Designing an antibody Fv against TonB

How does a binder cover a surface where positive, negative and hydrophobic side chains lie close together? This site on the energy transducer TonB, from Pseudomonadota, combines a helical face of arginines and aromatic rings with loops that expose charges and backbone groups. Burying a polar group strips away its water, so the binder has to offer a partner in return.

Target: METDLQGGGGIGIGGGGAGDERRSWYSRMISRQLEDELKRAKRLQGKDYRVVAQIWFGPTGAVSRVQLDKGTGDVELDEALRQEIMQVTLREVLPGDIPQPVRLRVVSR

Starting Fv: VH: EVQLQQFGAELVKPGASVKISCKASGYTFTDYHMDWVKQSHGKSLEWIGDIQPDKGTTVYNQKFKGKATLTVDKSSSTAYMELRSLTSEDTAIYYCARLNMGALAHWGQGTSVTVSS VL: DIVMTQSPSSLSVSAGEKVTMSCKSSQSLDDKNGYPNDLAWYQQKPGQPPKLLISGVSTRQSGVPDRFTGSGSGTDFTLTISSVQAEDLAVYYCQNSDRDNVTFGAGTKLELK

Folding the sequences together gives this model.
């Protein structure tokens, strides 16, 4: 599974300087936790998917909203993806200056 | 300035419980996890667990489940750790530390807990 | 659990010498995308709490002298002090900061000859 934190435009974190390291760190945190949740989800095991998800995080780090940019072509798989992403709670609270929604590529492996 | 205030020493008897505090200042208390770390004399550091102060959600090192209980009081910006059923193995210095981006950049001064029969 | 093994357990050096100390993990700290997990180094002087020196394997914290250098990947990490000064005498701990596996090494004590 590959995931990227998107900030400022396109996939991933843009910009230079100290802010880039910080956004890169949060991108890796979110990606790892999302990957772990989806890997554990039995209903996703053995499925092929490649989607971009928009994810909103609440002030406690729990996911509050999920939208897929385009589905997988399988409505049941799309709903399963959304529901499993909704189960994620970040290990560390996401700072308010990280842009939301966070846009991530979600790819099966 | 981020400060984590702990008080110096507790002398307790085996079998008792102790509750130690960590008062935070200089930042928004509910925005950061608070971690707790044990250091026994002449030994390394052991992570006990952390608490997310806004919701009170805790994660514990499995070794410390049943031994330690982490709580917060949001109104006083104070984190607490209770250690129960104390034995000589619990004699240590206990630190609170604020988690930021995967590392513990701010530490309290530590509370020394001595369990003596 | 990931075990963090530090070596040597102690070092005795003269001021101005270069010091290298090792931290090895029992499993790779790289994630499945090839990015290293955050590996941190702490300095602890007697009677004081630990002080964070380095996060993310190699990122020096504000106020940490540039004589301190962290490096490594996979299972092998090092802390180097290019020219030891008297104030560097302490115990140094590494930490695996992966979210599910927070563990510390046993420490390397740095002493002056």
């Amino acid at each position: 599974m590959e995931t990227d934190l998107q900030g400022g435009g396109g996939i991933g974190i843009g910009g230079g300087g100290a802010g880039d390291e910080r956004r890169s760190w949060y991108s890796r945190m979110i990606s790892r936790q999302l990957e772990d949740e989806l890997k554990r989800a039995k209903r996703l095991q053995g499925k092929d998917y490649r989607v971009v998800a928009q994810i909103w995080f609440g002030p406690t780090g729990a996911v509050s909203r999920v939208q897929l940019d385009k589905g997988t072509g399988d409505v049941e798989l799309d709903e399963a993806l959304r529901q499993e992403i909704m189960q994620v709670t970040l290990r560390e609270v996401l700072p308010g200056d990280i842009p939301q929604p966070v846009r991530l590529r979600v790819v099966s492996r | 300035e981020v400060q984590l205030q702990q008080f110096g020493a507790e002398l307790v008897k085996p079998g008792a419980s102790v509750k130690i505090s960590c008062k935070a200042s200089g930042y928004t208390f509910t925005d950061y996890h608070m971690d707790w770390v044990k250091q026994s004399h002449g030994k390394s550091l052991e992570w006990i667990g952390d608490i997310q102060p806004d919701k009170g959600t805790t994660v514990y090192n499995q070794k410390f489940k049943g031994k330690a209980t982490l709580t917060v009081d949001k109104s006083s910006s104070t984190a607490y750790m209770e250690l129960r059923s104390l034995t000589s193995e619990d004699t240590a210095i206990y630190y609170c530390a604020r988690l930021n981006m995967g590392a513990l950049a701010h530490w309290g001064q530590g509370t020394s807990v001595t369990v003596s029969s | 659990d990931i075990v963090m093994t530090q070596s040597p357990s102690s070092l005795s050096v003269s001021a101005g010498e270069k010091v290298t100390m090792s931290c090895k993990s029992s499993q790779s700290l790289d994630d499945k995308n090839g990015y290293p997990n955050d590996l941190a180094w702490y300095q602890q002087k007697p009677g004081q709490p630990p002080k964070l020196l380095i996060s993310g394997v190699s990122t020096r914290q504000s106020g940490v002298p540039d004589r301190f250098t962290g490096s490594g990947s996979g299972t092998d990490f090092t802390l180097t002090i290019s020219s030891v000064q008297a104030e560097d005498l302490a115990v140094y701990y590494c930490q695996n900061s992966d979210r599910d596996n927070v563990t510390f090494g046993a420490g390397t004590k740095l002493e002056l000859k």

All structures and effects on binding here come from computation, not experiment. Binder residues carry H: for the heavy chain or L: for the light chain, and target residues have no prefix. Numbering is sequential along each chain and follows no antibody scheme.

At the start, CDR-H3 meets R22, W25, Y26 and E92, CDR-H1 and CDR-H2 face the target's loops, and CDR-L1 lies along the helix. Each mutant is built on the running best, initially this Fv, and compared with it.

Mutant 1. H:N100D swaps a CDR-H3 asparagine that only grazes Y26 and E92. Predicted affinity rises sharply, and this becomes the running best. The aspartate forms a salt bridge with R22, while H:D31 gains contacts with P95 and the G96 backbone. Adding a charge partner with almost no change in shape probably outweighs repulsion from nearby E92.

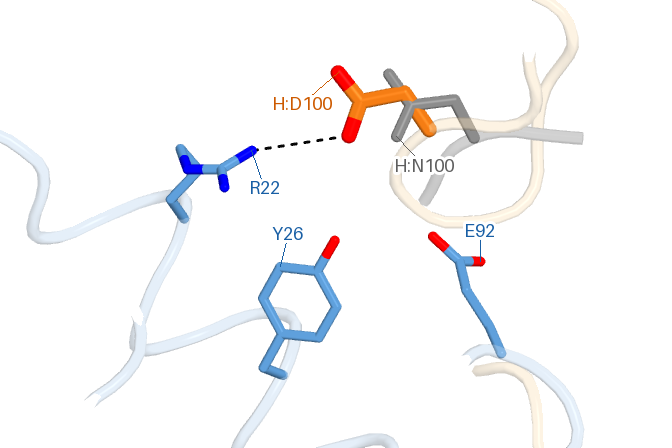
H:N100D with R22, Y26 and E92, showing the old side chain in gray, the new one in orange and target residues in blue. In every panel, a dashed line is a polar contact in that particular model; the discussion ignores those that don't recur across predictions.

Mutant 2. H:G102M and L:D98Y replace a CDR-H3 glycine whose backbone hydrogen-bonds to E92 and a CDR-L3 aspartate with no lasting target contact. The mutant is expected to be a much weaker binder, and both swaps are dropped. The model cannot place it reliably on TonB. Both swaps add bulk, so crowding is plausible, but their effects cannot be separated.

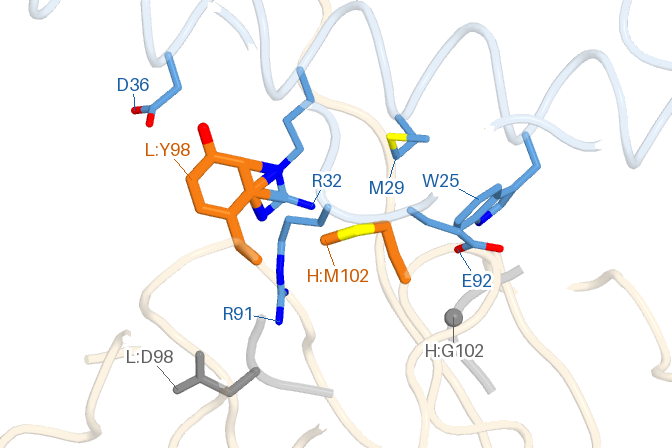
H:G102M and L:D98Y with W25, M29, R32, D36, R91 and E92.

Mutant 3. H:D31Y alters the CDR-H1 aspartate that rests against P95 and hydrogen-bonds to the G96 backbone. The swap is predicted to be strongly deleterious and is discarded. Tyrosine lies against G96 without that bond, the binder shifts, and H:H33 loses its contacts with E92 and the V93 backbone. The rigid ring may fit only by displacing its neighbors.

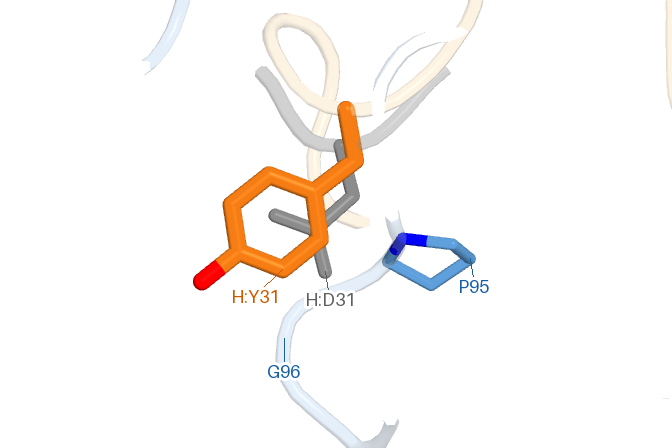
H:D31Y beside P95 and G96.

Mutant 4. L:N33R and L:G34L change adjacent CDR-L1 positions. The asparagine has no persistent contact, and the glycine merely brushes M29, R32, Q33 and D36. Together they are predicted to be beneficial, and both enter the running best. Arginine forms a salt bridge with D36, although R40 is close, and leucine packs against Q33 and R91. Either the charge pair or the added buried surface could account for the gain.

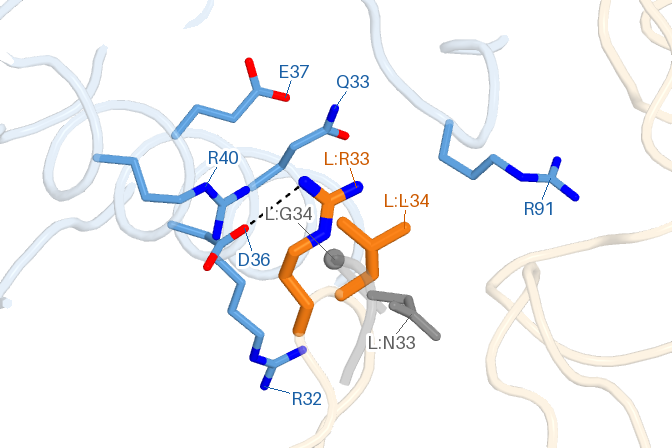
L:N33R and L:G34L among R32, Q33, D36, E37, R40 and R91.

Mutant 5. H:Q52H replaces a CDR-H2 glutamine that hydrogen-bonds to the P59 backbone and touches V93, while L:L34G removes the leucine lying against Q33 and R91. Predicted affinity falls steeply, so the running best stands. Histidine keeps only the V93 contact, glycine makes no stable contact, and the backbones of H:M101 and H:G102 lose their bonds to E92. Lost packing and lost hydrogen bonds may both contribute.

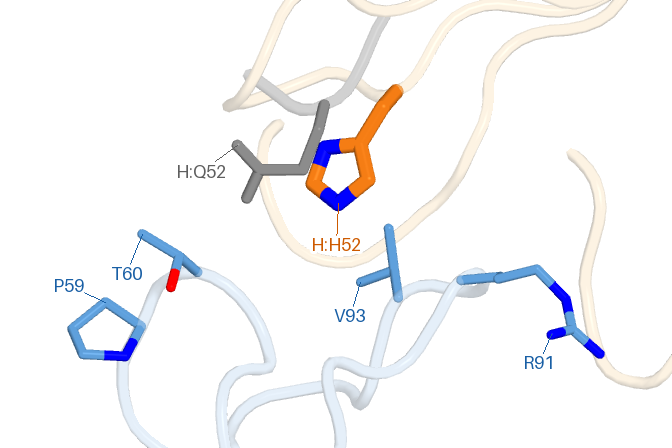
H:Q52H with P59, T60, R91 and V93.

Mutant 6. H:M101D swaps the CDR-H3 methionine that nestles against R22, W25 and Y26 and bonds to E92 through its backbone. This is expected to be a far weaker binder and is set aside. No dependable bound structure emerges. A short, charged side chain probably cannot replace methionine's packing on the aromatic rings, and it is costly to bury even with an arginine nearby.

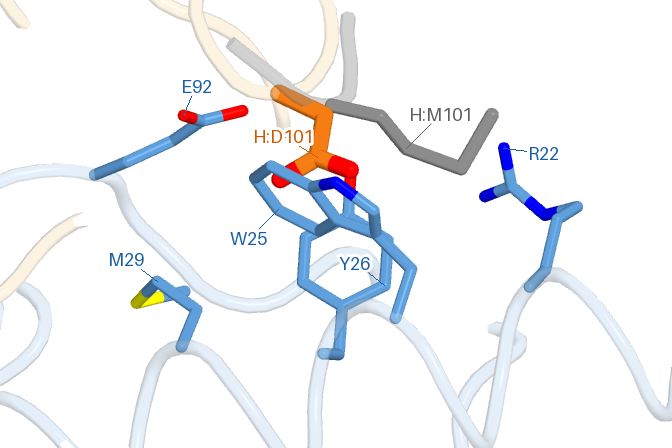
H:M101D, laid onto the earlier design's pose, with R22, W25, Y26, M29 and E92.

Mutant 7. H:D50E lengthens the CDR-H2 acid that forms a salt bridge with R91. The swap is predicted to be highly deleterious and is not kept. The bridge survives, but H:V59 loses contact with R91 and H:Q52 loses its bond to the P59 backbone. The extra methylene seems to disturb the surrounding fit, so conserving charge is not always enough.

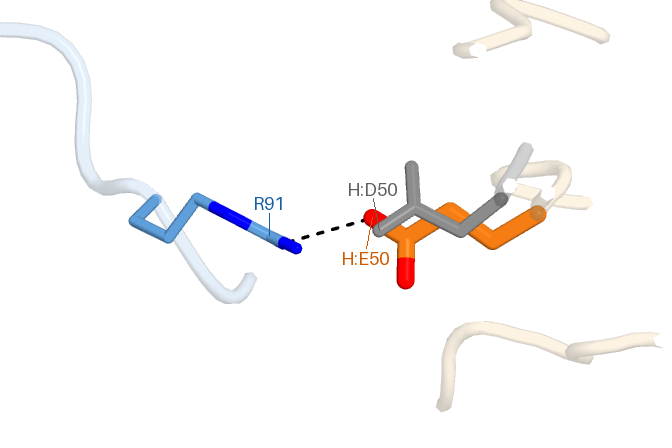
H:D50E next to R91.

Mutant 8. H:L99M changes a CDR-H3 leucine that leans on E92. Predicted affinity falls a long way, and leucine stays. The modelled complex is too uncertain for its contacts to explain why. One possibility is that branched leucine supports the loop's shape in a way that the longer, more flexible methionine cannot.

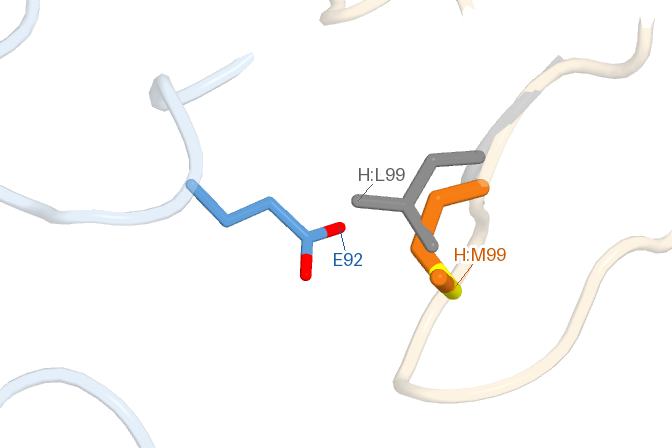
H:L99M, laid onto the earlier design's pose, beside E92.

Mutant 9. H:D54N alters a CDR-H2 aspartate touching P59, and L:Y35W alters a CDR-L1 tyrosine that contacts W25 and M29 and hydrogen-bonds to E92. The pair is predicted to be neutral and is not carried forward. Asparagine adds a bond to the P59 backbone. Tryptophan keeps W25, trades M29 for R28 and lacks the E92 bond. The gains and losses may simply cancel.

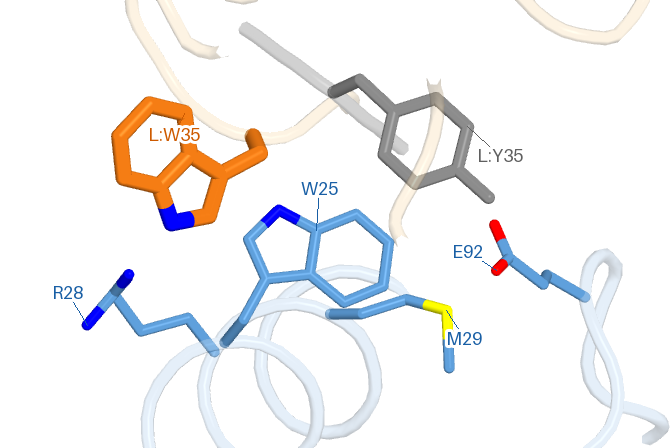
L:Y35W with W25, R28, M29 and E92.

Mutant 10. L:P36R replaces a CDR-L1 proline resting on R32. L:R99S replaces a CDR-L3 arginine that packs against R91, despite their like charges, and bonds to it through its own backbone. The result is expected to be a much weaker binder, and neither swap is retained. Its position on the target is unresolved. Losing proline could loosen the loop and the new arginine could repel R32, though lost packing on R91 may also matter.

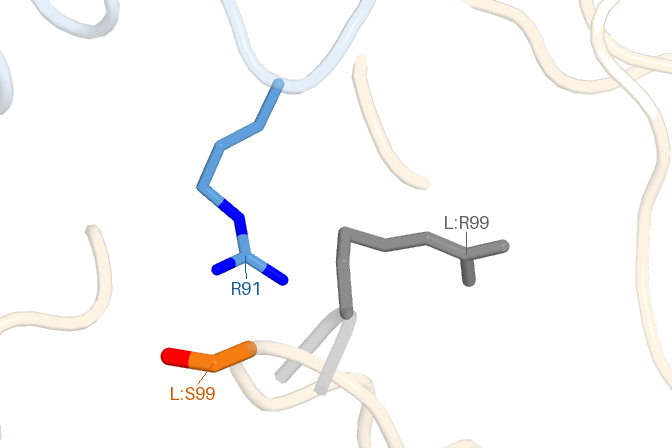
L:R99S next to R91.

Mutant 11. H:Q52H now accompanies L:R33N, replacing the glutamine that engages P59 and V93 and the arginine paired with D36. Predicted affinity falls sharply, leaving the running best unchanged. Histidine touches T60 and V93 and bonds to the T60 backbone, while asparagine gives up the salt bridge and bonds through its backbone to R32. As in mutant 5, H:G102 loses its bond to E92. This casts suspicion on histidine, but both mutants also undo a CDR-L1 swap.

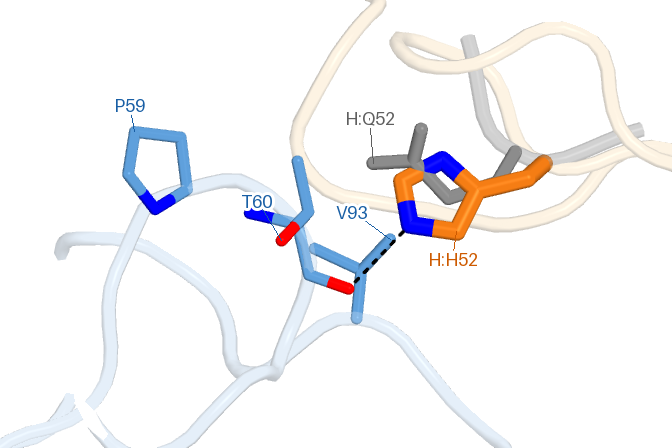
H:Q52H with P59, T60 and V93.

Mutant 12. H:Y32H changes a CDR-H1 tyrosine that hydrogen-bonds to R22 and lies on P95, and L:R99K changes the arginine alongside R91. The combination is predicted to be strongly deleterious and is dropped. Histidine only skims V93 and P95. Lysine keeps the backbone bond to R91 but loses the packing and sits near positively charged R40. Histidine's shorter reach and lysine's surroundings are both plausible causes.

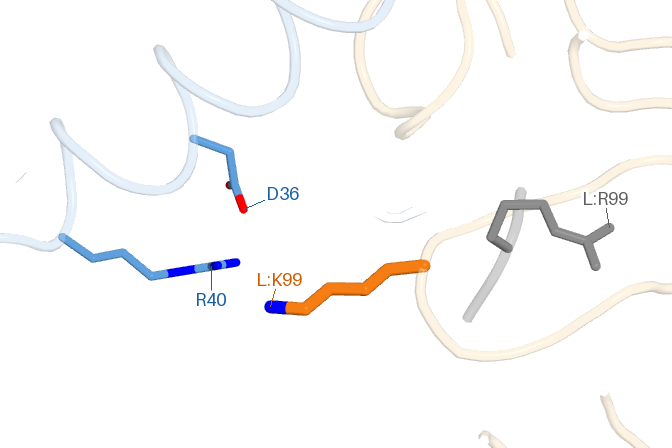
L:R99K with D36 and R40, the old binder laid onto the new pose.

Mutant 13. L:L34E puts an acid in place of the leucine contacting Q33 and R91. This is expected to be a weaker binder, so leucine remains. Glutamate finds no steady partner, and L:Y35 loses its W25 contact and E92 bond, although L:D38 gains a salt bridge with R32. The position appears to favor nonpolar packing, since a nearby arginine does not ensure that an acid will pair with it.

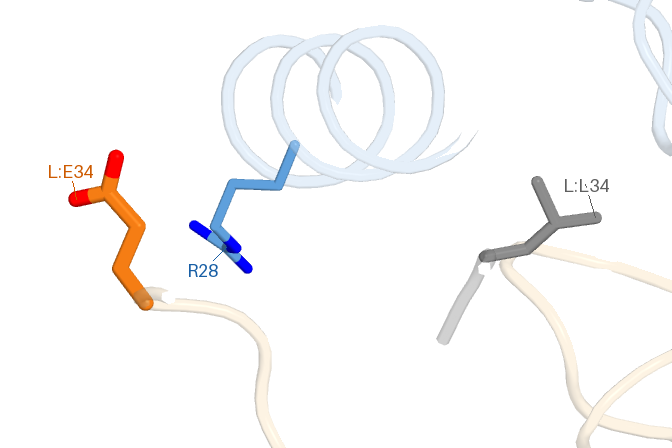
L:L34E with R28, the old binder laid onto the new pose.

Mutant 14. H:D31R and H:G102S replace the aspartate at P95 and G96 and the glycine bonded to E92. Predicted affinity is essentially unchanged, and the running best stands. Arginine reaches P59 and the L94 backbone, while serine keeps the E92 bond and touches W25. Elsewhere, H:Y32 and L:Y35 lose their bonds to R22 and E92, perhaps offsetting the new contacts. In this pairing, at least, H:31 needs no negative charge and H:102 accepts a small side chain.

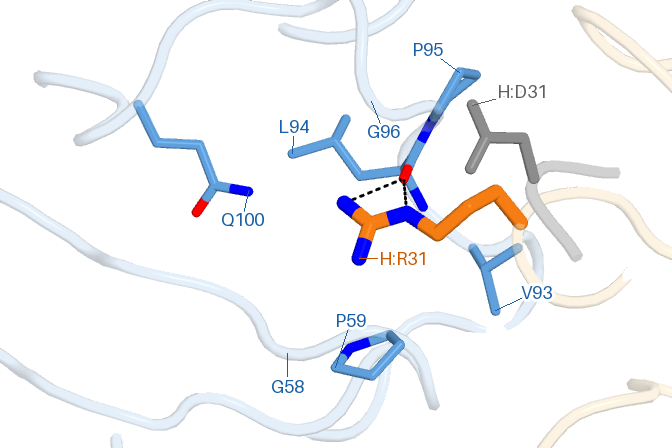
H:D31R with target residues including P59, V93, L94, P95 and G96.

Mutant 15. H:V59P swaps a CDR-H2 valine that packs against R91. Predicted affinity rises, and the mutant becomes the running best. Proline keeps that contact, H:K55 gains contacts with V93 and the L90 backbone, and H:D100 bonds to Y26. H:Q52 loses its bond to the target's P59, so that bond appears dispensable. Proline restricts the backbone and may settle the loop in a more favorable position.

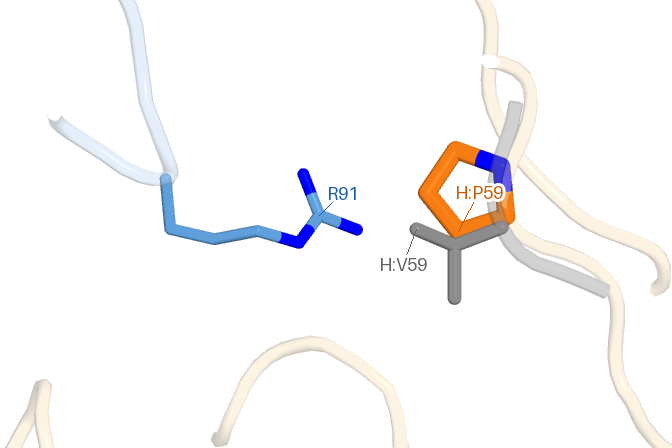
H:V59P next to R91.

Mutant 16. H:L99F puts an aromatic ring in place of the leucine against E92. The swap is predicted to be severely deleterious and is discarded. Phenylalanine still touches E92, but the H:M101 backbone loses its bond to Y26. Taken with the methionine result, this suggests that CDR-H3 depends on leucine's shape as well as its hydrophobicity.

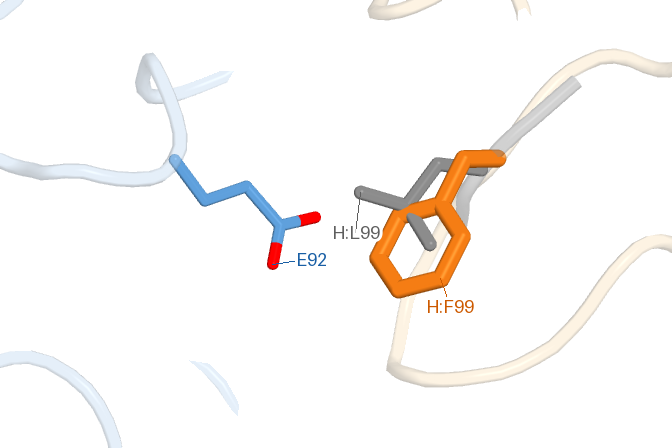
H:L99F beside E92.

The overall best is mutant 15, which carries H:V59P, H:N100D, L:N33R and L:G34L. Its interface is modelled with confidence, and it is expected to be a much stronger binder than the starting Fv.

Final Fv: VH: EVQLQQFGAELVKPGASVKISCKASGYTFTDYHMDWVKQSHGKSLEWIGDIQPDKGTTPYNQKFKGKATLTVDKSSSTAYMELRSLTSEDTAIYYCARLDMGALAHWGQGTSVTVSS VL: DIVMTQSPSSLSVSAGEKVTMSCKSSQSLDDKRLYPNDLAWYQQKPGQPPKLLISGVSTRQSGVPDRFTGSGSGTDFTLTISSVQAEDLAVYYCQNSDRDNVTFGAGTKLELK

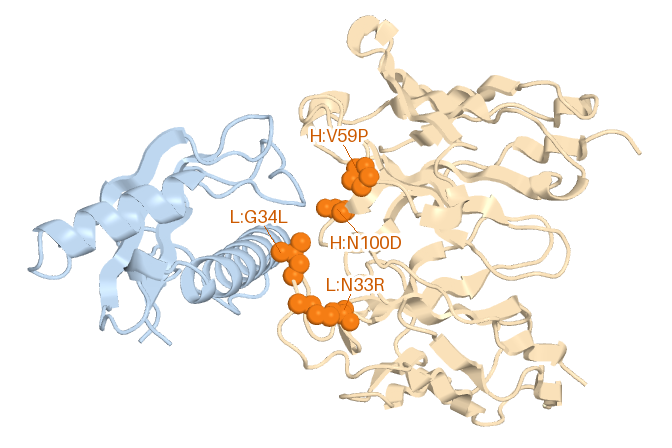
The whole final complex, with TonB in pale blue, the binder in pale orange and side chains that differ from the start as orange spheres.

What does this target want from a binder? In CDR-H3, the predictions favor leucine at H:99 against E92, aspartate at H:100 to pair with R22, and hydrophobic methionine at H:101 over W25 and Y26. Around R91, they favor the short acid aspartate at H:50, proline at H:59 and nonpolar leucine at L:34. Each of these preferences is supported by a single swap.

Paired swaps give more tentative support to arginine at L:33 facing D36, glutamine at H:52, tyrosine at H:32, proline at L:36, arginine at L:99 and a small residue at H:102.

The predictions disfavor acids at the packing positions H:101 and L:34, aromatic bulk at H:31 and H:99, and even conservative changes of shape at H:50 and H:99. Overall, they favor adding charge where it can reach a partner while preserving the close fit around W25, R91 and E92.